Antibody variants against a gamma-glutamylcyclotransferase AIG2-like domain

The starting design is an antibody Fv modelled against a gamma-glutamylcyclotransferase AIG2-like domain-containing protein from Rhodobacterales. Every structure and every change in binding here is computed, not measured.

Target sequence: MEALFVYGTLRASADHPMGRLLRDHARLVGRGHIRARLYVIDDPDEPGQNFYPGALPSPDPEDRVHGEVYEVVDPEAVFPAFDRYEACSPDHPEPHEFILREVPVTMEDGATLRARSYLYSWDVGDAERVTSGRYEDRAPDVR

Starting design: VH: QVQLVQSGAEVKKPGASVKVSCKASGYNFERRFLHWVRQAPGQGLEWMGYIVPKQSITKYNEKFKGKATMTSDTSASTAYMELSSLRSDDTAVYYCAREAIREFVLDYWGQGTTVTVSS VL: DIVMTQSPSTLSASVGDRVTITCKASQSIYGFLAWYQQKPGKAPKLLISDASSLRSGVPSRFSGSGSGTEFTLTISSLQPDDFATYFCQQYLGGEYTFGQGTKLEIK

Predicted complex (target, then binder):
């Protein structure tokens, strides 16, 4: 099974082309979490203007990032598009901010499966940590 | 502020070559995709390709392989496009444009460079 | 090769009119579609990304809709500043194809 874990804003339900592509070529398996820490990343290319979630693997079993697992029916339609969107395609300059890695996912029913996920690979510095592991719980932009 | 400023108009004879420049400011030039788009007189827009300056990675629309050569100088924050073996149907306005990160659209455009090929 | 076909090629309208321009893709592009406005002698200006997302600073009378293969640009109440040529563009998979353009003229 080609599985994808999505912890950001681009779920299959999103009103966004990436969400539509995912709906057409993948099936929602369920919700789960990975052992990771979630941060609010301030886009280094547009500081103060663009923020997005980045998850980093953690050795601490209490650290969780929540998301959805999809069974990818057509990997050739899905992964090249997500690679370009996450700025980690072959044409994007290295080092890549996000890297696609296989990780264990703990599902809500307690089952474990392996899925690929776009994980943050740069130093997070002073980035805000979202300790709940759910990006919607981040501090809101007051503007 | 993001700006793309292109070199001035060129008049060339068939068989010559021309090199158009695009000087960028207000963003990280070397890490962003920069595109070239042409517009023949009275015609629509045609995507020519892009360059990623940091790695000198280029992708060309197949139609323009062998005609166009895209390069860059990161120390000058300047992209170049060279057209070789000019013909009259190469007469057009040539635009550079920046790709918006994670959106793939062309969010900032240069003012265009008119290249006229006539005998 | 994804072909983008715009209609109409030319549209005549009066100030205050509601106008609709359509763009059709030869295969599904999901919603990887942008709209640009171009005035004579000027570079194109990005209006809408991802089929329906209005860019900052673009007047709210502009809207986009559609998914899959068929997309529309709507101007709800045409203003004098809106007479221009409009292009759609697909960007699925990093390949870029423009529609042939729709010239919007004052009646």
């Amino acid at each position: 099974m080609e599985a994808l874990f999505v912890y950001g804003t681009l779920r299959a339900s999103a009103d966004h082309p990436m969400g539509r592509l995912l709906r057409d070529h993948a099936r929602l398996v369920g919700r789960g979490h990975i052992r990771a820490r979630l941060y609010v990343i301030d886009d280094p290319d547009e500081p103060g203007q663009n923020f997005y979630p980045g998850a980093l693997p953690s050795p601490d079993p209490e650290d969780r990032v929540h998301g959805e697992v999809y069974e990818v029916v057509d990997p050739e339609a899905v992964f090249p598009a997500f690679d370009r969107y996450e700025a980690c395609s072959p044409d994007h300059p290295e080092p890549h901010e996000f890297i696609l890695r296989e990780v264990p996912v703990t599902m809500e029913d307690g089952a474990t499966l392996r899925a690929r996920s776009y994980l943050y690979s740069w130093d997070v510095g002073d980035a805000e940590r979202v300790t709940s592991g759910r990006y919607e719980d981040r501090a809101p932009d007051v503007r | 502020q993001v700006q793309l400023v292109q070199s001035g108009a060129e008049v060339k004879k068939p068989g010559a070559s021309v090199k158009v420049s695009c000087k960028a400011s207000g963003y990280n030039f070397e890490r962003r995709f920069l595109h070239w788009v042409r517009q023949a007189p009275g015609q629509g827009l045609e995507w020519m390709g892009y360059i990623v300056p940091k790695q000198s990675i280029t992708k060309y629309n197949e139609k323009f392989k062998g005609k166009a050569t895209m390069t860059s100088d990161t120390s000058a924050s300047t992209a170049y496009m060279e057209l070789s073996s000019l013909r009259s149907d190469d007469t057009a306005v040539y635009y550079c444009a920046r790709e918006a990160i994670r959106e793939f659209v062309l969010d900032y455009w240069g003012q265009g460079t008119t290249v006229t090929v006539s005998s | 090769d994804i072909v983008m076909t715009q209609s109409p090629s030319t549209l005549s309208a009066s100030v205050g009119d509601r106008v609709t321009i359509t763009c059709k893709a030869s295969q599904s592009i999901y919603g990887f579609l942008a709209w640009y406005q171009q005035k004579p002698g000027k570079a194109p200006k990005l209006l809408i990304s991802d089929a329906s997302s209005l860019r900052s600073g673009v007047p709210s009378r502009f809207s986009g809709s559609g998914s899959g293969t068929e997309f529309t640009l709507t101007i709800s109440s045409l203003q004098p500043d809106d007479f221009a040529t409009y292009f759609c563009q697909q960007y699925l998979g990093g390949e870029y194809t423009f529609g042939q353009g729709t010239k919007l003229e004052i009646k």

Numbering is sequential along each chain, not by an antibody scheme. Binder residues are marked VH or VL, and unmarked residues are the target's.

CDR-H3 lies against the target's Arg84, Tyr85 and Glu86. CDR-H1 and CDR-H2 cover the loop from Asp91 to Pro93, while VH Arg32 and VH Arg98 pair with Glu46 in another loop. VL rests on the helical surface from Pro17 to His25. Each round mutates the best design so far, called the incumbent.

1. The first round combines VH F104Y and VL Y30N. VH Phe104, in CDR-H3, rests against Arg84 and Tyr85; VL Tyr30, in CDR-L1, lies across Arg20, Leu21 and Asp24 and hydrogen-bonds to His25. In the prediction, the variant looks like a far worse binder than the incumbent, and it has no reliable bound structure. Asparagine probably covers less of the helix, although the added hydroxyl in VH could also be responsible.

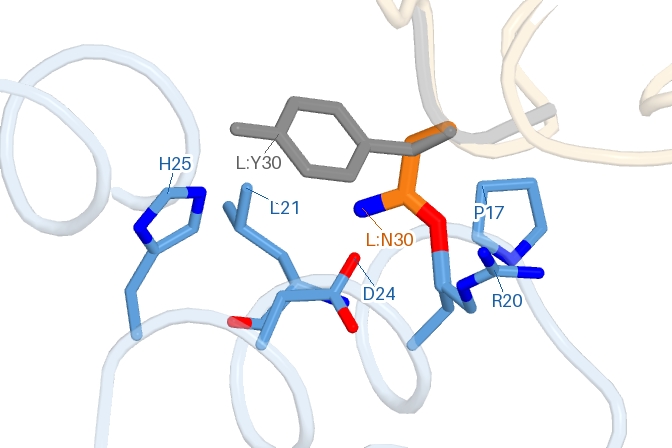
VL Y30N, with the old side chain gray, the new one orange, and target Arg20, Leu21, Asp24 and His25 blue. Throughout, dashed lines are the polar contacts of just the one model drawn; the text follows the consensus of the predictions, so the two can differ.

2. VH R31I and VL Y96E replace a CDR-H1 arginine touching Pro93 and Trp122 and a CDR-L3 tyrosine hydrogen-bonded to Arg84. The binder with both is predicted to underperform the incumbent badly. Its placement is uncertain, so the cause is too, but both new side chains are shorter and may not reach the old partners.

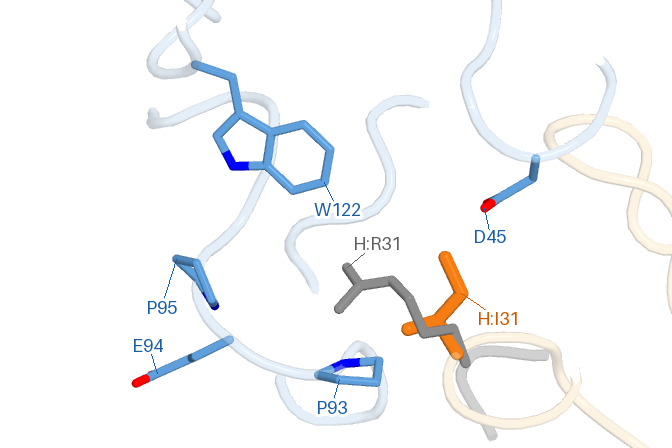
VH R31I beside target Pro93, Glu94, Pro95 and Trp122.

3. Next come VH I57Y and VL G94E. VH Ile57, in CDR-H2, leans on Asp91, while VL Gly94, in CDR-L3, only grazes Arg84. Predicted binding is greatly weakened relative to the incumbent, and no dependable complex emerges. Both mutations add bulk, and either might fit poorly.

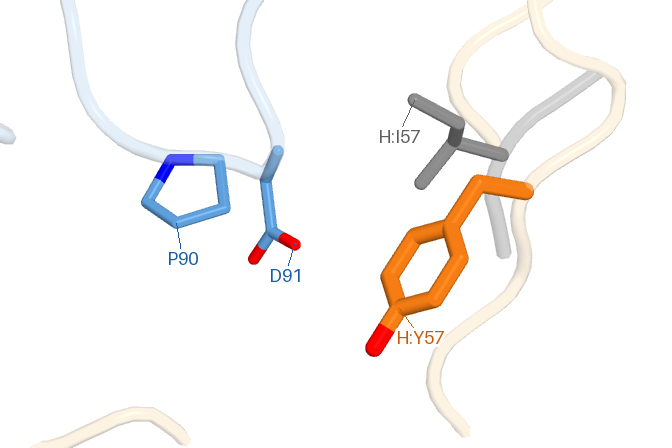
VH I57Y beside target Pro90 and Asp91.

4. VH R102H is paired with VL G31Y. VH Arg102, in CDR-H3, forms a salt bridge with Glu86 and lies against Tyr52, Tyr85 and Phe98; VL Gly31, in CDR-L1, brushes Pro17 and Arg20. The substitutions sharply reduce predicted affinity for the target. New contacts cannot be assigned, but a shorter, mostly neutral histidine would probably lose the salt bridge, and tyrosine may crowd the helix.

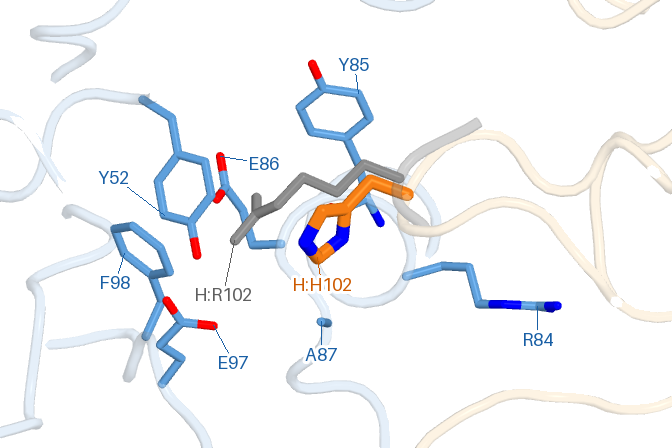
VH R102H, laid onto the earlier design's pose, near target Tyr52, Tyr85, Glu86 and Phe98.

5. VH N28K and VH R32Y both fall in CDR-H1, where the asparagine scarcely reaches Asp45 and the arginine pairs with Glu46. Introduced into the binder, they give a computed affinity that is severely compromised. Tyrosine cannot keep the salt bridge, but without a trustworthy structure or separate variants, this round does not show which mutation matters.

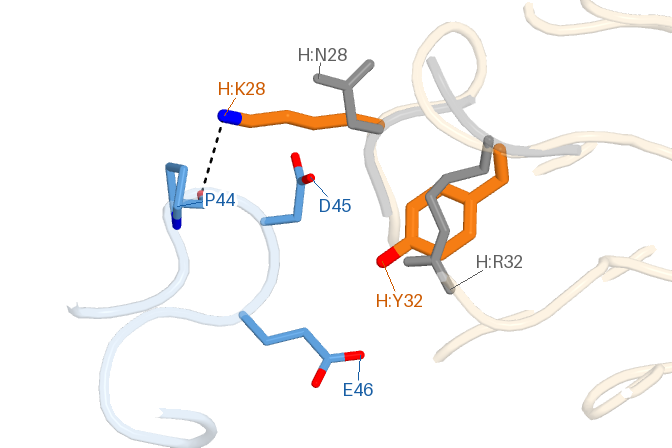
VH R32Y and VH N28K beside target Pro44, Asp45 and Glu46.

6. VH V52P alters a CDR-H2 contact with Pro93, and VL F32I removes a CDR-L1 ring resting on Pro17, Met18 and Leu21. Introducing them is expected to lower binding greatly, and the model settles on no clear arrangement. Proline may distort its loop, or isoleucine may cover the hydrophobic patch less well.

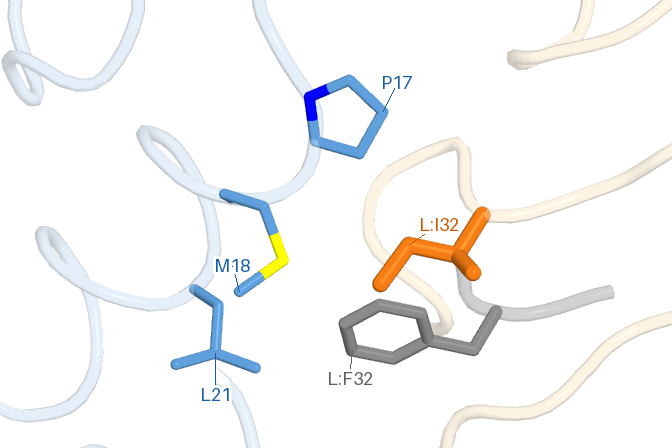
VL F32I beside target Pro17, Met18 and Leu21.

7. VL D50N, made alone, changes the CDR-L2 aspartate that touches Pro17. The variant looks like a better binder than the incumbent in the prediction and replaces the starting design. VL Asn50 still touches Pro17, so the contacts do not explain the gain. Because the side chains are similar in size, a plausible reason is relief from partly burying a negative charge.

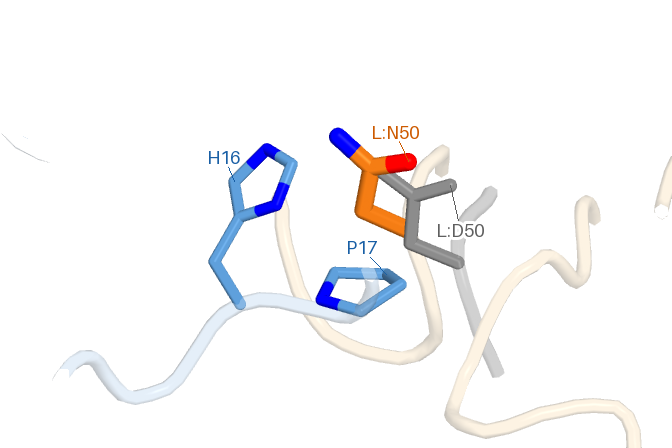
VL D50N beside target His16 and Pro17.

8. VH K54E and VH Q55N change CDR-H2 neighbours that both rest on Pro93. The binder with this pair is predicted to outbind the incumbent, and both mutations are kept. VH Glu54 stays on Pro93, while VH Asn55 hydrogen-bonds to the backbone of Asp91. The shorter amide may suit this loop better, though its effect cannot be separated from the charge reversal.

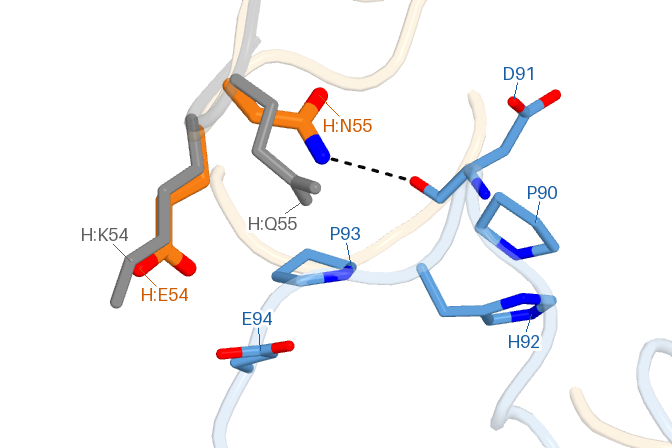
VH Q55N and VH K54E along the target loop from Pro90 to Glu94.

9. VH R32H accompanies the reversion VL N50D. In the incumbent, VH Arg32 pairs with Glu46, and VL Asn50 now hydrogen-bonds to His16 as well as touching Pro17. Computed binding is much weakened relative to the incumbent, with no credible docked structure. Round 7 suggests that the restored aspartate contributes, and the histidine may add to the loss.

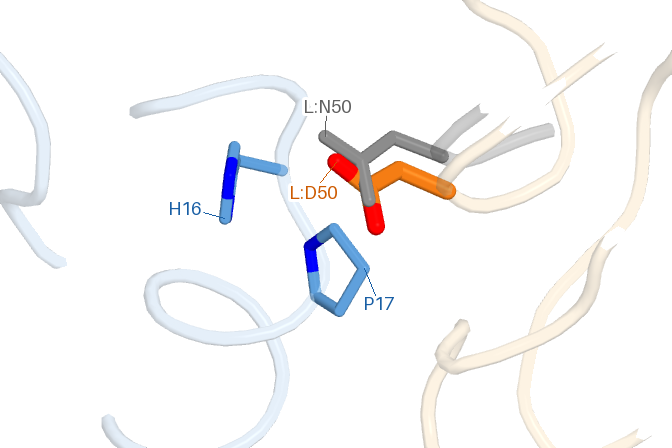
VL N50D beside target His16 and Pro17.

10. VH V52I enlarges the valine on Pro93, and VH R98F replaces the CDR-H3 arginine paired with Glu46. These substitutions strongly reduce predicted affinity and leave the binding geometry unresolved. Losing a positive charge beside the acidic loop is a reasonable explanation, but crowding by isoleucine is not excluded.

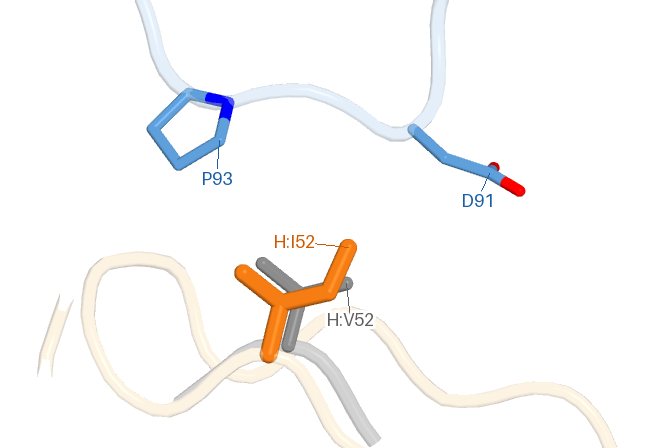
VH V52I beside target Asp91 and Pro93.

11. VH R31F joins VH I57H. In the incumbent, VH Arg31 hydrogen-bonds to the backbone of Pro93, Glu94 and Pro95 and touches Pro93 and Trp122; VH Ile57 leans on Asp91. Introduced together, the mutations give a modelled affinity that is heavily compromised. VH Phe31 retains only the packing against Pro93, and VH His57 hydrogen-bonds to the backbone of Pro90. That new bond apparently does not repay the loss of the arginine's bonds, the isoleucine's packing, or both.

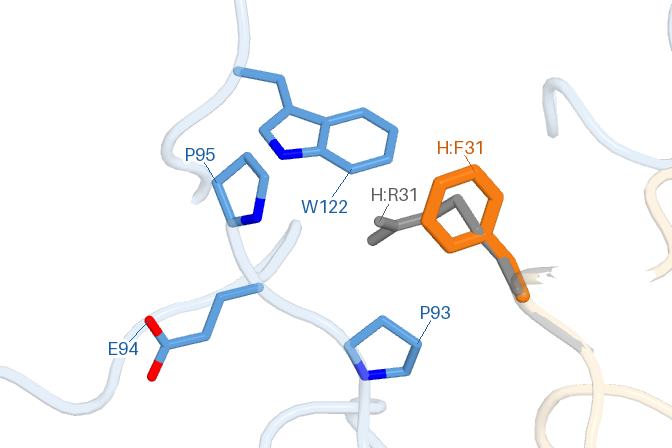
VH R31F beside target Pro93, Glu94, Pro95 and Trp122.

12. VH R102Y alone replaces the arginine that pairs with Glu86 and lies against Tyr52 and Tyr85. Introducing it is predicted to lower binding steeply. The tyrosine contacts Tyr52, Glu86, Ala87 and Phe98 and hydrogen-bonds to Glu97, but the salt bridge is gone. Positive charge therefore seems to matter more here than aromatic packing, which also fits round 4.

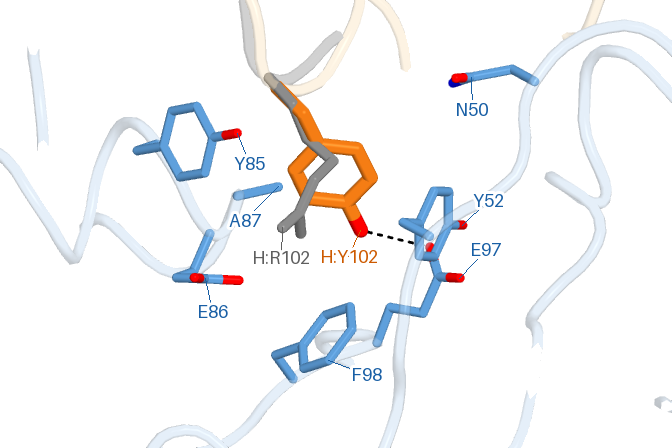
VH R102Y among target Tyr52, Glu86, Ala87, Glu97 and Phe98.

13. VH F104L and VL N50K replace the ring against Arg84 and Tyr85 and the amide that bonds to His16 and touches Pro17. In the model, the variant looks like a better binder than the incumbent and takes its place. VH Leu104 keeps the Arg84 contact, and VL Lys50 lies against His16 and Pro17. Elsewhere, VH Arg32 gains a salt bridge with Asp45, and VL Tyr30 gains hydrogen bonds to Asp24 and, through its own backbone, Arg20; VL Tyr96 loses its bond to Arg84. The interface may have settled more favorably, though neither mutation can be credited alone.

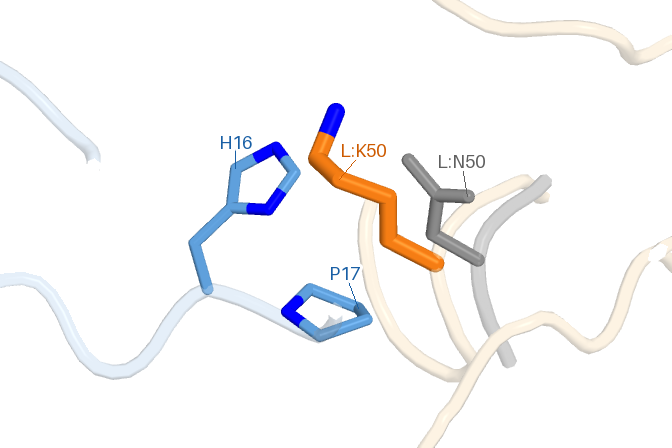
VL N50K beside target His16 and Pro17.

14. VH R32Y alone removes an arginine that now forms salt bridges with Asp43, Asp45 and Glu46. The binder with it roughly matches the incumbent in predicted binding, and the incumbent stays. The tyrosine rests on Asp45 and hydrogen-bonds to its backbone and to Glu46. VH Ile101 also meets Asp45, and VH Arg31 forms a salbridge-type pairing with it, giving up Pro93 and Glu94. This rearrangement probably compensates for the lost charge. The loss in round 5 may thus reflect VH N28K or the earlier sequence background.

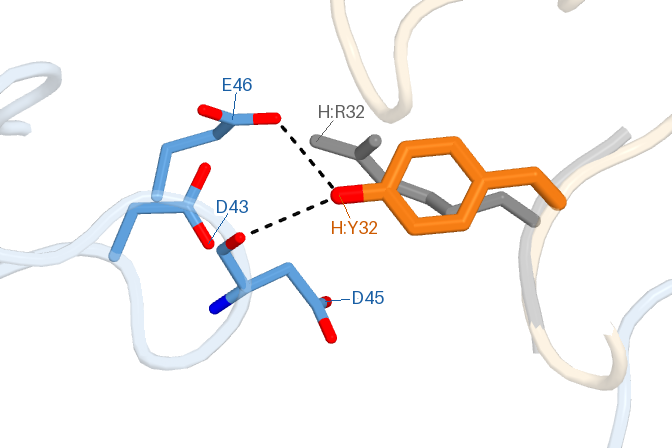
VH R32Y beside target Asp43, Asp45 and Glu46.

15. VH R32Y removes the same salt bridges, this time with VL G94L at the glycine grazing Arg84. Predicted binding is essentially unchanged relative to the incumbent, and neither mutation is kept. VH Tyr32 bonds to the backbone of Asp45, VH Arg31 again switches to Asp45, and VL Leu94 settles against Arg84. There appears to be room for leucine, but its added contact brings no evident benefit.

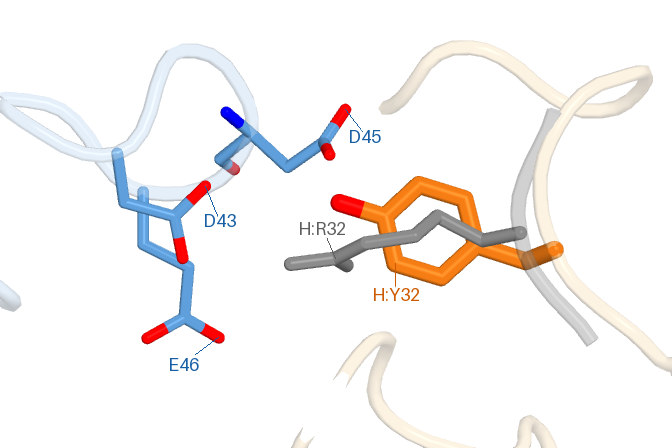
VH R32Y with target Asp43, Asp45 and Glu46.

The best design is the round 13 variant, predicted to bind far better than the start. It carries VH K54E, VH Q55N, VH F104L and VL D50K, the last reached by way of asparagine.

Final design: VH: QVQLVQSGAEVKKPGASVKVSCKASGYNFERRFLHWVRQAPGQGLEWMGYIVPENSITKYNEKFKGKATMTSDTSASTAYMELSSLRSDDTAVYYCAREAIRELVLDYWGQGTTVTVSS VL: DIVMTQSPSTLSASVGDRVTITCKASQSIYGFLAWYQQKPGKAPKLLISKASSLRSGVPSRFSGSGSGTEFTLTISSLQPDDFATYFCQQYLGGEYTFGQGTKLEIK

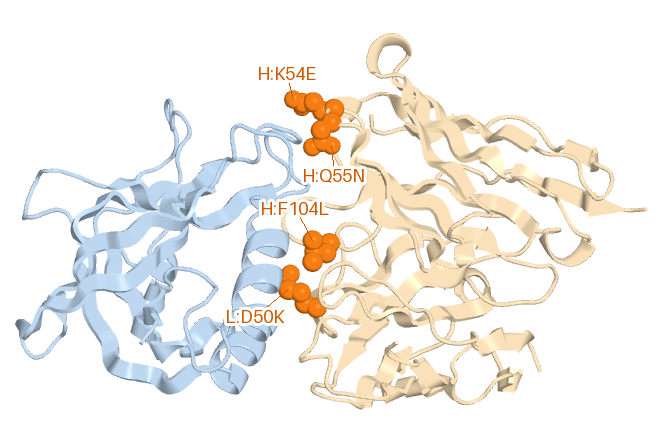
The final complex, with the target pale blue, the binder pale orange and side chains that differ from the start as orange spheres.

Against this target, the predictions favor arginine facing acidic residues. The clearest case is VH Arg102 at Glu86, where even a well-packed tyrosine is no substitute. VH Arg98 and VH Arg32 engage the loop from Asp43 to Glu46, although tyrosine is tolerated at VH 32 in the final background. Along Asp91 to Pro95, the models favor donors to the target backbone, VH Arg31 and VH Asn55, supported by packing from VH Phe33, VH Val52, VH Glu54 and VH Ile57. Arg84 is met by the opposite charge of VH Glu99 and by VH Leu104, a position that need not be aromatic.

On the helix, the favored design keeps aromatic rings at VL 30 and VL 32 and a neutral amide or lysine at VL 50. The predictions argue most directly against aspartate at VL 50 and tyrosine at VH 102. They also caution against removing the VL rings or putting hydrophobic residues at VH 31 and VH 98, though that evidence comes only from paired mutations.